A tryptophan on a helix of CutA1, the divalent ion tolerance protein from Rhodopirellula, is the most distinctive residue of the site considered here. Acidic, amide and small nonpolar side chains surround it, and a 65-residue minibinder is modelled against this surface.

Target sequence: MSTKKEFENDPKKSVSRTSDGPRLTVLWTTVESSEQAEAIAKGLLQERLAACVQIDSPIISHYVWDGQSCSEKEFRVVIKTTSERTDEVIDWLAQNHPYDEPQIVVLPVEKASPGYARWVAESTSE

Starting binder sequence: QPTVADAKKELAALYEKYLGKPMVEYMSPFWALYKKYKGNPEAMYYYKKGLKAFKREQRELEKAQ

In silico complex, binder last:
Amino acid sequence: MSTKKEFENDPKKSVSRTSDGPRLTVLWTTVESSEQAEAIAKGLLQERLAACVQIDSPIISHYVWDGQSCSEKEFRVVIKTTSERTDEVIDWLAQNHPYDEPQIVVLPVEKASPGYARWVAESTSE
Amino acid sequence: QPTVADAKKELAALYEKYLGKPMVEYMSPFWALYKKYKGNPEAMYYYKKGLKAFKREQRELEKAQ
């Protein structure tokens, strides 16, 4: 038997919920190795701070630091969570990140499909 | 209530236990300690100082490998 649940715009059943749906965020950070990226992903999922963590194929980062041109191979880590959990994710990353001054950026999600947004919220709830 | 003395002792224990271990092994214990003491600014000062030292020594060990 299918367990599909139909949530319609029924004011009686979901009045408060349909107007206050979860807000999602995506965070980006980069690390030096795939092992570090895997550790971050596993740690965030273990703490239920993220619903999903994606690790990109290696990228090349070009930047200027202390007057010098730098080029480094890095792994981008993409973290899917809610706006509610975002500050704690930032704290977790700042503490556990292998860099002294990691890049940690937050991108608000303007829109997401309702089922996906619900799944992210459920996966990061206590 | 957690004290500064407790924070110093617990941090030293984590440092000794996990130095040289993979990142996946020590992240959760250090995070738990962070959460325990984040409401005490003085304890957090010692925690952050010790964590910074731990990370630095981890990087030195990795370079030697």

All structures and effects on binding are computed estimates, presumably reasonable but not measured.

At the start, the binder's second helix lies across the target helices bearing Ala39 and the tryptophan, Trp92. Its third helix meets target Gln95 and the loop running to Asp100. Each mutant is made from, and compared with, the best design so far. All swaps are in the binder, and they carry forward only where stated.

The first mutant combines p.Phe30Thr and p.Trp31Ala. Binder Phe30 only grazes target Gln95, whereas Trp31 rests against target Glu47, Glu88, Asp91 and Trp92. With these swaps in the binder, predicted affinity falls sharply. No reliable bound arrangement emerges. Loss of the broad indole ring is the likelier cause, although the swaps are not tested separately.

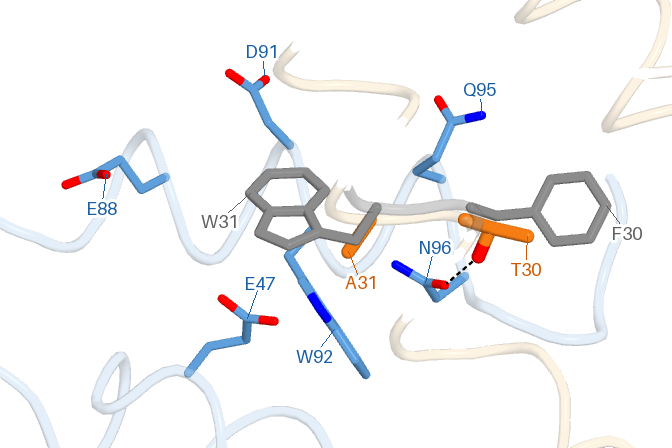
Swaps p.Trp31Ala and p.Phe30Thr, with old side chains gray, new ones orange, and target residues, including Glu47, Asp91 and Trp92, blue. Throughout, dashed lines are the polar contacts of just the one model drawn; the text goes by what most predictions agree on, which may be fewer bonds.

The swap p.Val24Ser replaces a valine lying against target Ala39. This mutant and the best design so far are predicted to bind about equally. Serine just brushes Ala39, and binder Met23 loses its contact there, suggesting that this small patch of packing contributes little.

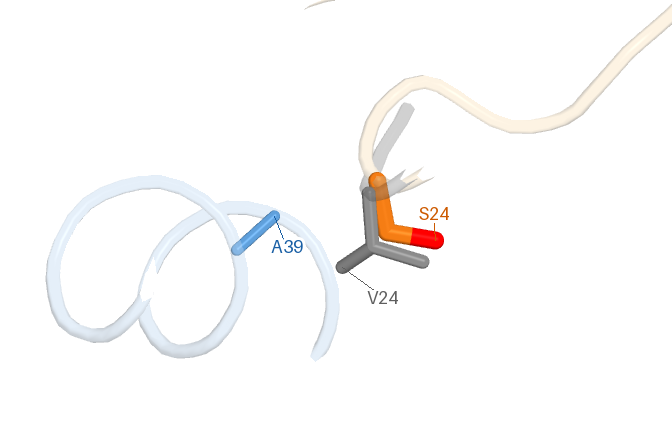
Swap p.Val24Ser beside target Ala39.

Next, p.Met23Ser shortens a side chain that spans target Gln36, Ala39, Ile40 and Pro98. If we introduce it, we see roughly steady binding in the prediction. Serine makes no lasting contact, and binder Tyr34 and Lys55 lose contacts with target Gln95 and His97, respectively. Binder Trp31 gains packing against target Leu49, which may compensate.

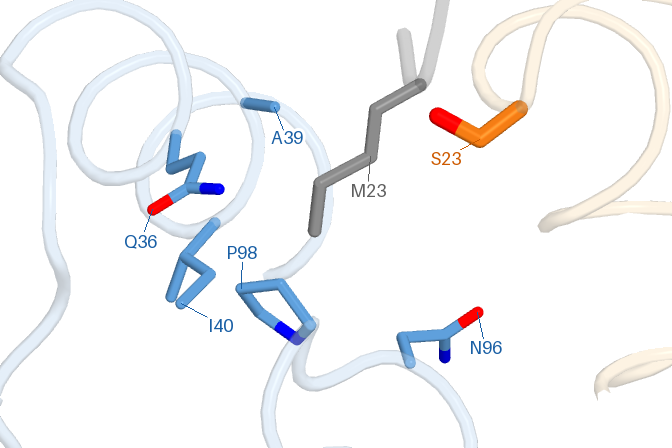
Swap p.Met23Ser near target Gln36, Ala39, Ile40 and Pro98.

The pair p.Val24Ile and p.Lys48Gln alters the valine on target Ala39 and a third-helix lysine with no stable partner. For this mutant, the predicted strength of binding grows, and both swaps carry forward. Binder Ile24 reaches target Lys42 as well as Ala39, binder Gln48 hydrogen-bonds to target Gln95, and binder Lys38 gains a salt bridge to target Asp91. The added nonpolar surface, the pairing of amides, or both could be responsible.

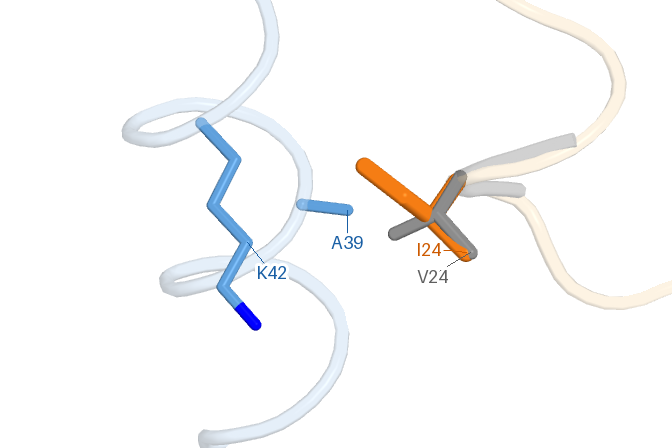
Swap p.Val24Ile with target Ala39 and Lys42.

Swaps p.Trp31Phe and p.Tyr34Thr change the tryptophan beside target Trp92 and a tyrosine covering target Asp91 and Gln95. Introduce them and the result is a steep decline in predicted binding. The binder can no longer be placed with confidence. Phenylalanine is still aromatic, but both replacements are smaller and probably leave too much of the target helix uncovered.

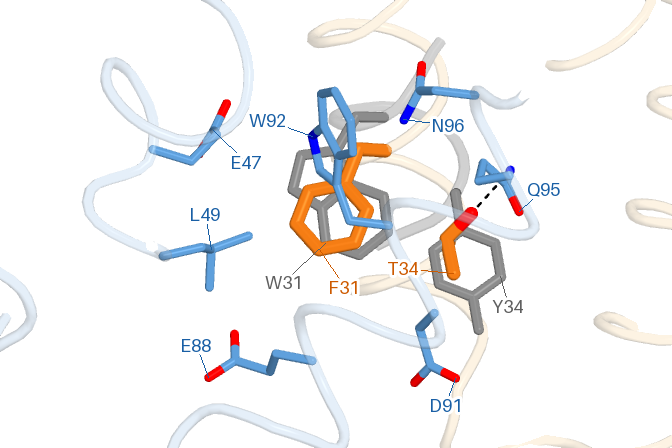
Swaps p.Trp31Phe and p.Tyr34Thr facing target Glu47, Asp91, Trp92 and Gln95.

In p.Ile24Glu with p.Met27Tyr, the outgoing isoleucine touches target Ala39 and Lys42, and the methionine touches target Ala39, Trp92 and Asn96. These swaps are expected to leave the binder less able to bind. Glutamate keeps only the Ala39 contact. Tyrosine retains methionine's partners and adds packing and a hydrogen bond at the backbone of target Gly43, while binder Met23 shifts from target Gln36 to Asn96. The bulky ring or the new charge may cost more than these additions return.

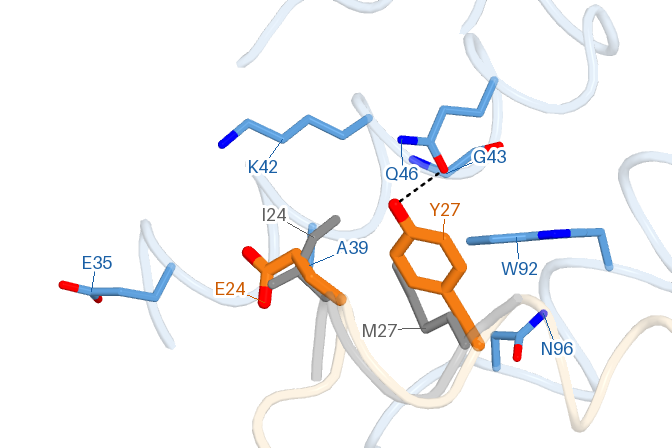
Swaps p.Met27Tyr and p.Ile24Glu among target Ala39, Lys42, Gly43, Trp92 and Asn96.

Another mutant joins p.Trp31Arg, opposite target Trp92 and its acidic neighbours, with p.Arg59Lys. Binder Arg59 hydrogen-bonds to the backbone of target Pro98 and forms a salt bridge with target Asp100. When both enter the binder, computed affinity drops greatly. No convincing complex results. Nearby acids might seem to invite arginine at position 31, but charge probably cannot replace ring packing, and the lysine may add to the loss.

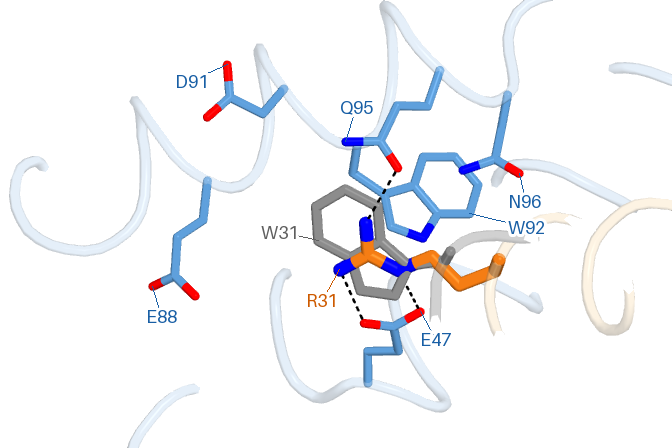
Swap p.Trp31Arg amid target Glu47, Glu88, Asp91 and Trp92.

Swaps p.Met27Trp and p.Trp31Lys replace residues that both lean on target Trp92. Against the best design so far, this mutant is predicted to bind far more weakly. Its position on the target is uncertain. A tryptophan one helical turn earlier apparently cannot stand in for the one removed, and may itself crowd the interface.

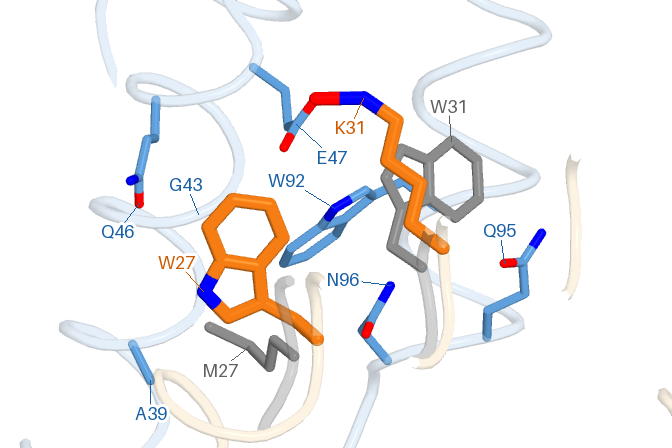
Swaps p.Met27Trp and p.Trp31Lys near target Gly43, Glu47 and Trp92.

Together, p.Lys38Gly and p.Arg59Met remove the binder's partners for target Asp91 and Asp100, respectively. If we make these swaps, the prediction shows looser binding. Glycine has no persistent contact, and methionine merely skims target Pro98, without the backbone hydrogen bond. Lost salt bridges are a plausible cause, and glycine may also destabilize its helix.

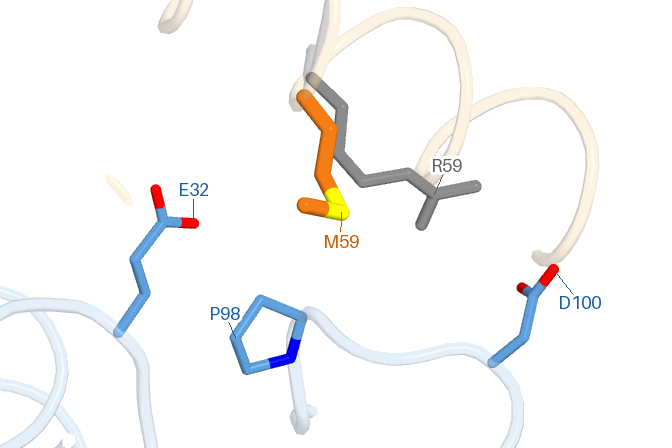
Swap p.Arg59Met with target Glu32, Pro98 and Asp100.

The swap p.Leu51Asn exchanges a leucine resting on target Gln95 for a polar residue of similar size. The modelled strength of binding persists, and the design keeps leucine. Asparagine hydrogen-bonds to both the backbone and side chain of Gln95, which may just repay the lost packing and the cost of shedding water.

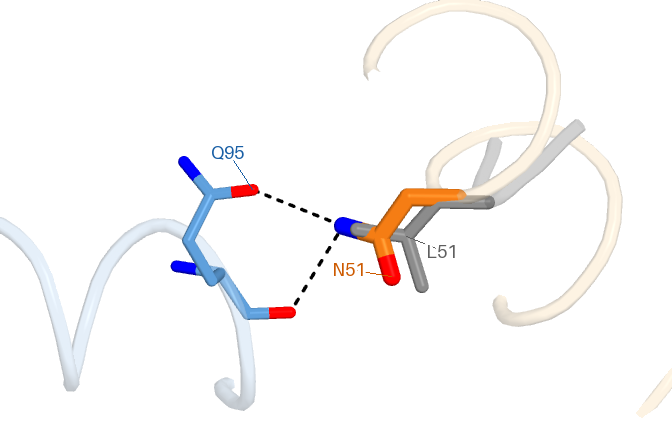
Swap p.Leu51Asn beside target Gln95.

Swaps p.Tyr34His and p.Gln48Tyr alter the ring over target Asp91 and Gln95 and the amide bonded to that same glutamine. Introducing them gives a large decline in computed binding. No dependable placement is found, so contacts cannot apportion the loss, but disturbing two neighbours of Gln95 at once may be costly.

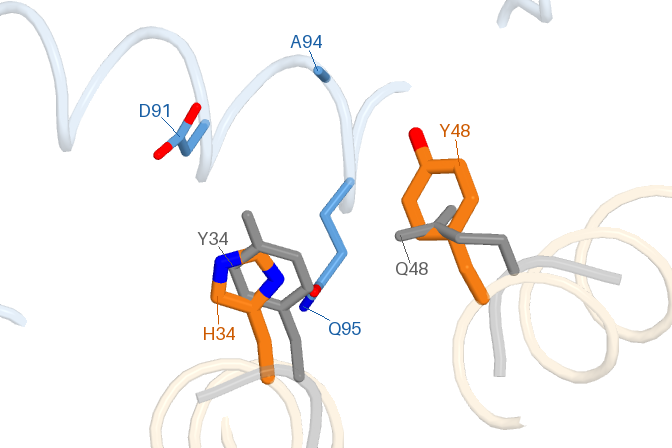
Swaps p.Tyr34His and p.Gln48Tyr around target Asp91, Ala94 and Gln95.

The single swap p.Met27Thr shortens the side chain contacting target Ala39, Trp92 and Asn96. It is predicted to leave the binder better able to bind, and it carries forward. Threonine gives up Ala39 but stays against Trp92 and Asn96. Binder Ser28 gains a hydrogen bond to target Gln46, while binder Lys55 loses one to the backbone of target Ala94. A compact residue may let the second helix settle more comfortably.

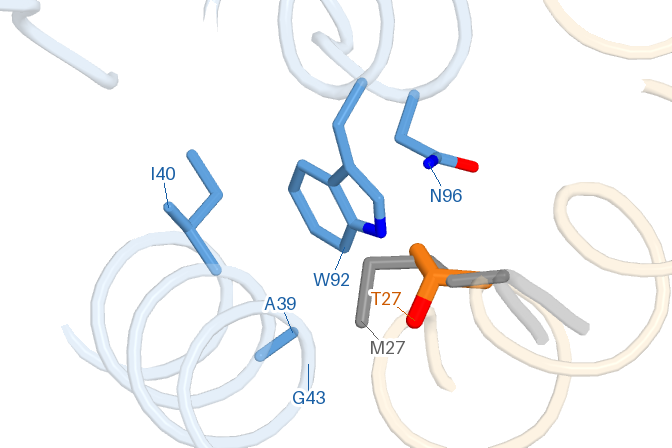
Swap p.Met27Thr near target Ala39, Trp92 and Asn96.

In p.Ser28Thr with p.Tyr47Thr, the serine is that partner of target Gln46, and the tyrosine by now only grazes target Gln95. With both swaps in the binder, predicted affinity rises, and both are kept. Binder Thr28 preserves the Gln46 bond, while Thr47 has no regular contact. Hydrogen bonds appear from the binder's Thr27 backbone to target Asn96, from binder Tyr34 to target Asp91, and from binder Lys55 to the target's Ala94 backbone. The benefit may therefore come from a subtle reseating, caused by either swap.

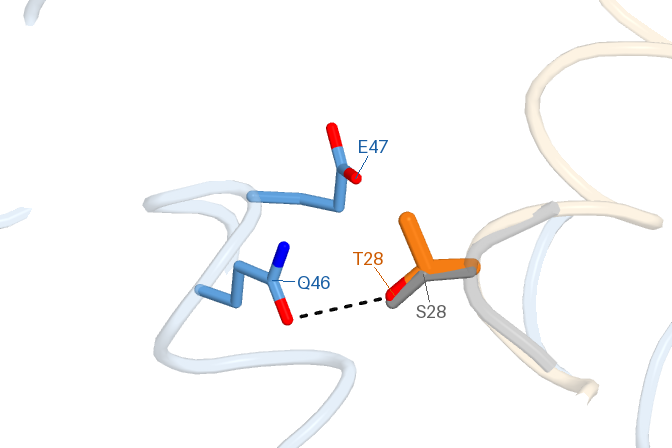
Swap p.Ser28Thr with target Gln46 and Glu47.

The swap p.Met23Gln puts an amide where methionine lies across target Gln36, Ala39, Ile40 and Pro98. Relative to the best design so far, the mutant is modelled to bind much more weakly. Glutamine keeps only Ala39 of these and bonds to the backbone of target Asn96, while binder Thr27 loses its backbone bond to Asn96. Since serine is tolerated here in the starting design, lost packing alone is an incomplete explanation. The longer polar side chain may disturb its neighbours, or the present interface may depend more on methionine.

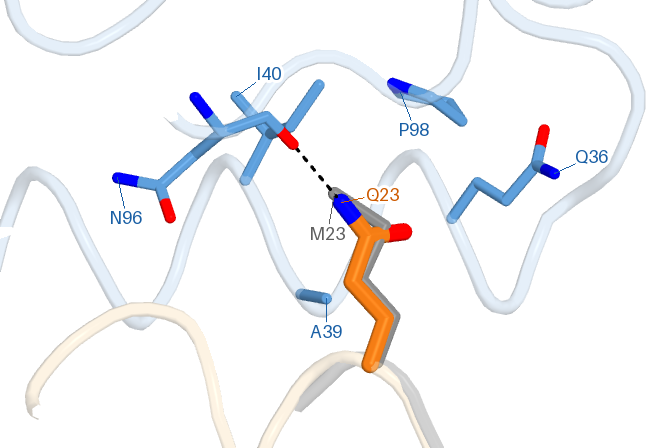
Swap p.Met23Gln near target Ala39, Ile40, Asn96 and Pro98.

Swaps p.Ile24Glu and p.Thr28Glu replace the isoleucine on target Ala39 and Lys42 and the threonine bonded to target Gln46. If we introduce them, we expect looser binding. Binder Glu24 forms a salt bridge with Lys42, but Glu28 loses the hydrogen bond and sits near the negative charge of target Glu47. Repulsion may outweigh the new ion pair, although Glu24 could also contribute to the loss.

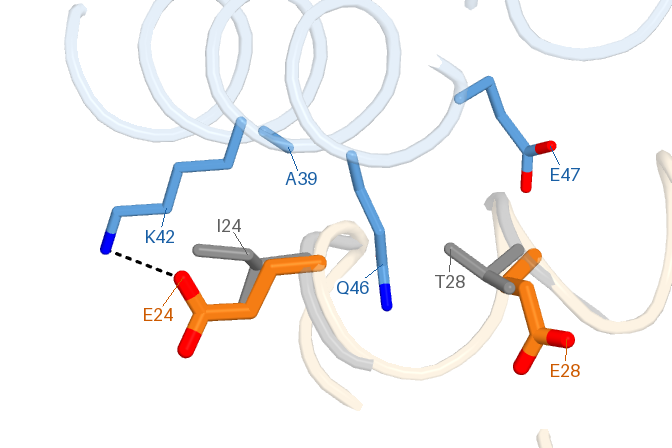
Swaps p.Ile24Glu and p.Thr28Glu opposite target Ala39, Lys42, Gln46 and Glu47.

The pair p.Tyr15Phe and p.Leu51Arg changes a first-helix tyrosine without steady target contact and the leucine on target Gln95. For this mutant, the computed strength of binding shrinks severely. No trustworthy complex is obtained. Arginine may be too long for a position that accepts leucine or asparagine, or the missing hydroxyl may affect the binder's own fold.

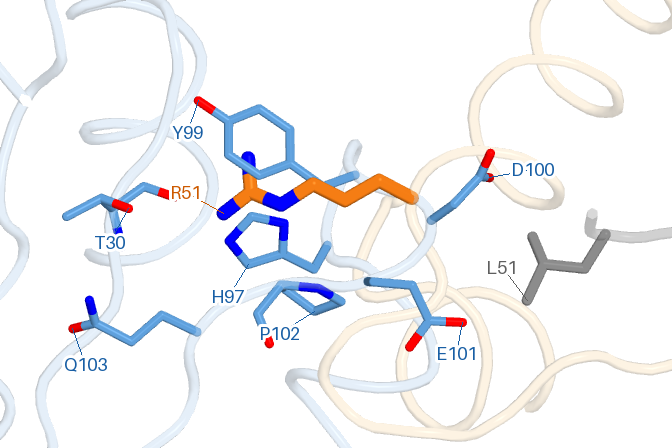
Swap p.Leu51Arg, overlaid on the earlier design's pose, near target His97, Tyr99 and Asp100.

With p.Gln48Arg, the binder exchanges an amide that hydrogen-bonds to target Gln95. Introduce it and a decline in binding is predicted. Arginine scarcely reaches Gln95, binder Trp31 loses its packing there, and the bond from the binder's Thr27 backbone to target Asn96 disappears. A neutral amide seems to suit this position better than a long cation.

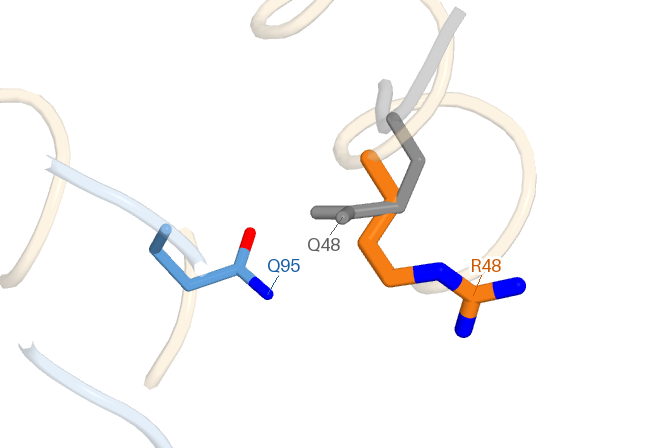
Swap p.Gln48Arg beside target Gln95.

Swaps p.Phe30Trp and p.Arg59Ala alter a ring that brushes target Asn96 and the arginine holding target Pro98 and Asp100. They are expected to leave the binder far less able to bind. The tryptophan contact is just as marginal, and alanine no longer engages the target. Release of the loop is the likelier cause, though the larger ring cannot be excluded.

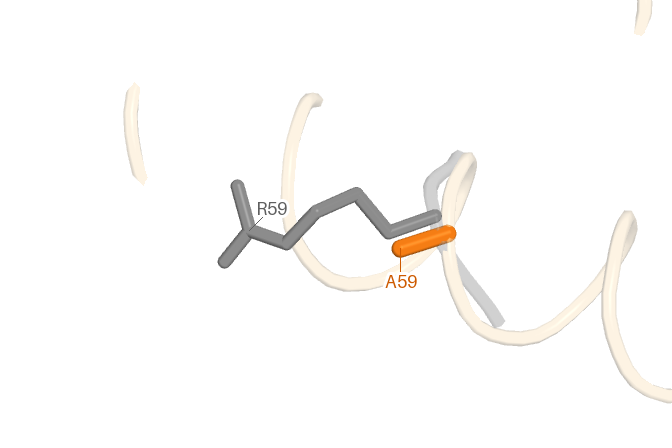
Swap p.Arg59Ala, with the old binder overlaid on the new pose and no target residue near enough to draw.

The combination of p.Met23Gln and p.Phe30Ser replaces the methionine spanning target Gln36, Ala39, Ile40 and Pro98 and the ring beside target Asn96. When these go into the binder, predicted affinity falls steeply. Glutamine behaves as it does alone, and serine hardly meets Asn96. Binder Thr27 and Tyr34 lose their hydrogen bonds, and Trp31 leaves target Gln95. New salt bridges from binder Lys38 and Arg56 to target Asp91 and Asp100, respectively, appear not to compensate. The glutamine by itself could account for a loss this large.

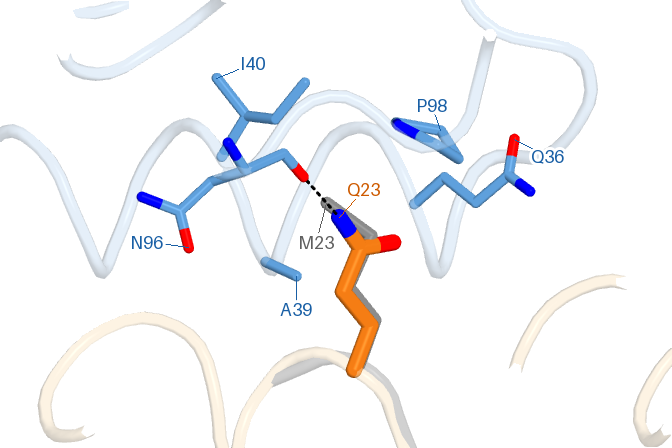
Swap p.Met23Gln among target Gln36, Ala39, Ile40, Asn96 and Pro98.

The best design overall carries p.Val24Ile, p.Met27Thr, p.Ser28Thr, p.Tyr47Thr and p.Lys48Gln. Its interface is confidently modelled, and it is predicted to bind far better than the starting binder.

Final binder sequence: QPTVADAKKELAALYEKYLGKPMIEYTTPFWALYKKYKGNPEAMYYTQKGLKAFKREQRELEKAQ

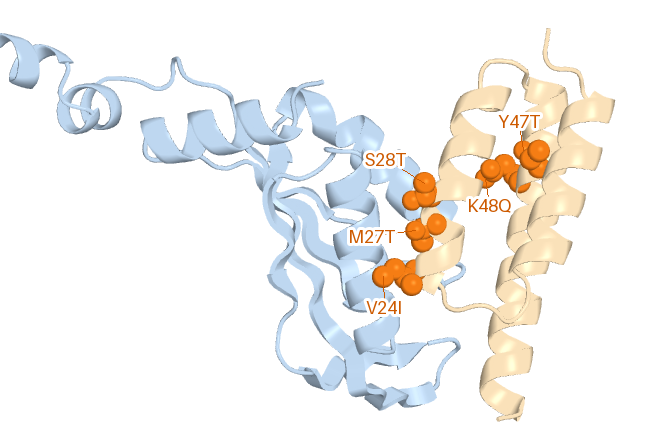
The final complex, with the target pale blue, the binder pale orange, and side chains that differ from the start as orange spheres.

The predictions favor an aromatic centre, with binder Trp31 against target Trp92 and its neighbours and binder Tyr34 over target Asp91 and Gln95, although this evidence comes from paired swaps. Nearby, they favor a compact threonine at binder position 27, a small hydroxyl residue at 28 for target Gln46, and nonpolar residues at 23 and 24, where serine is also tolerated in the starting design. On the third helix, they favor glutamine at 48 and a mid-sized residue at 51 around target Gln95. Binder Lys55, never varied, bonds to the target backbone, and binder Arg59 ties down the target loop at Pro98 and Asp100.

The same predictions argue against glutamine at binder position 23 and arginine at 48. Less directly, they discourage replacing Trp31, Tyr34 or Arg59, placing large rings at 27 or arginine at 51, and adding acids at 24 or 28. Extra hydrogen bonds and salt bridges appear to help only when the surrounding fit survives.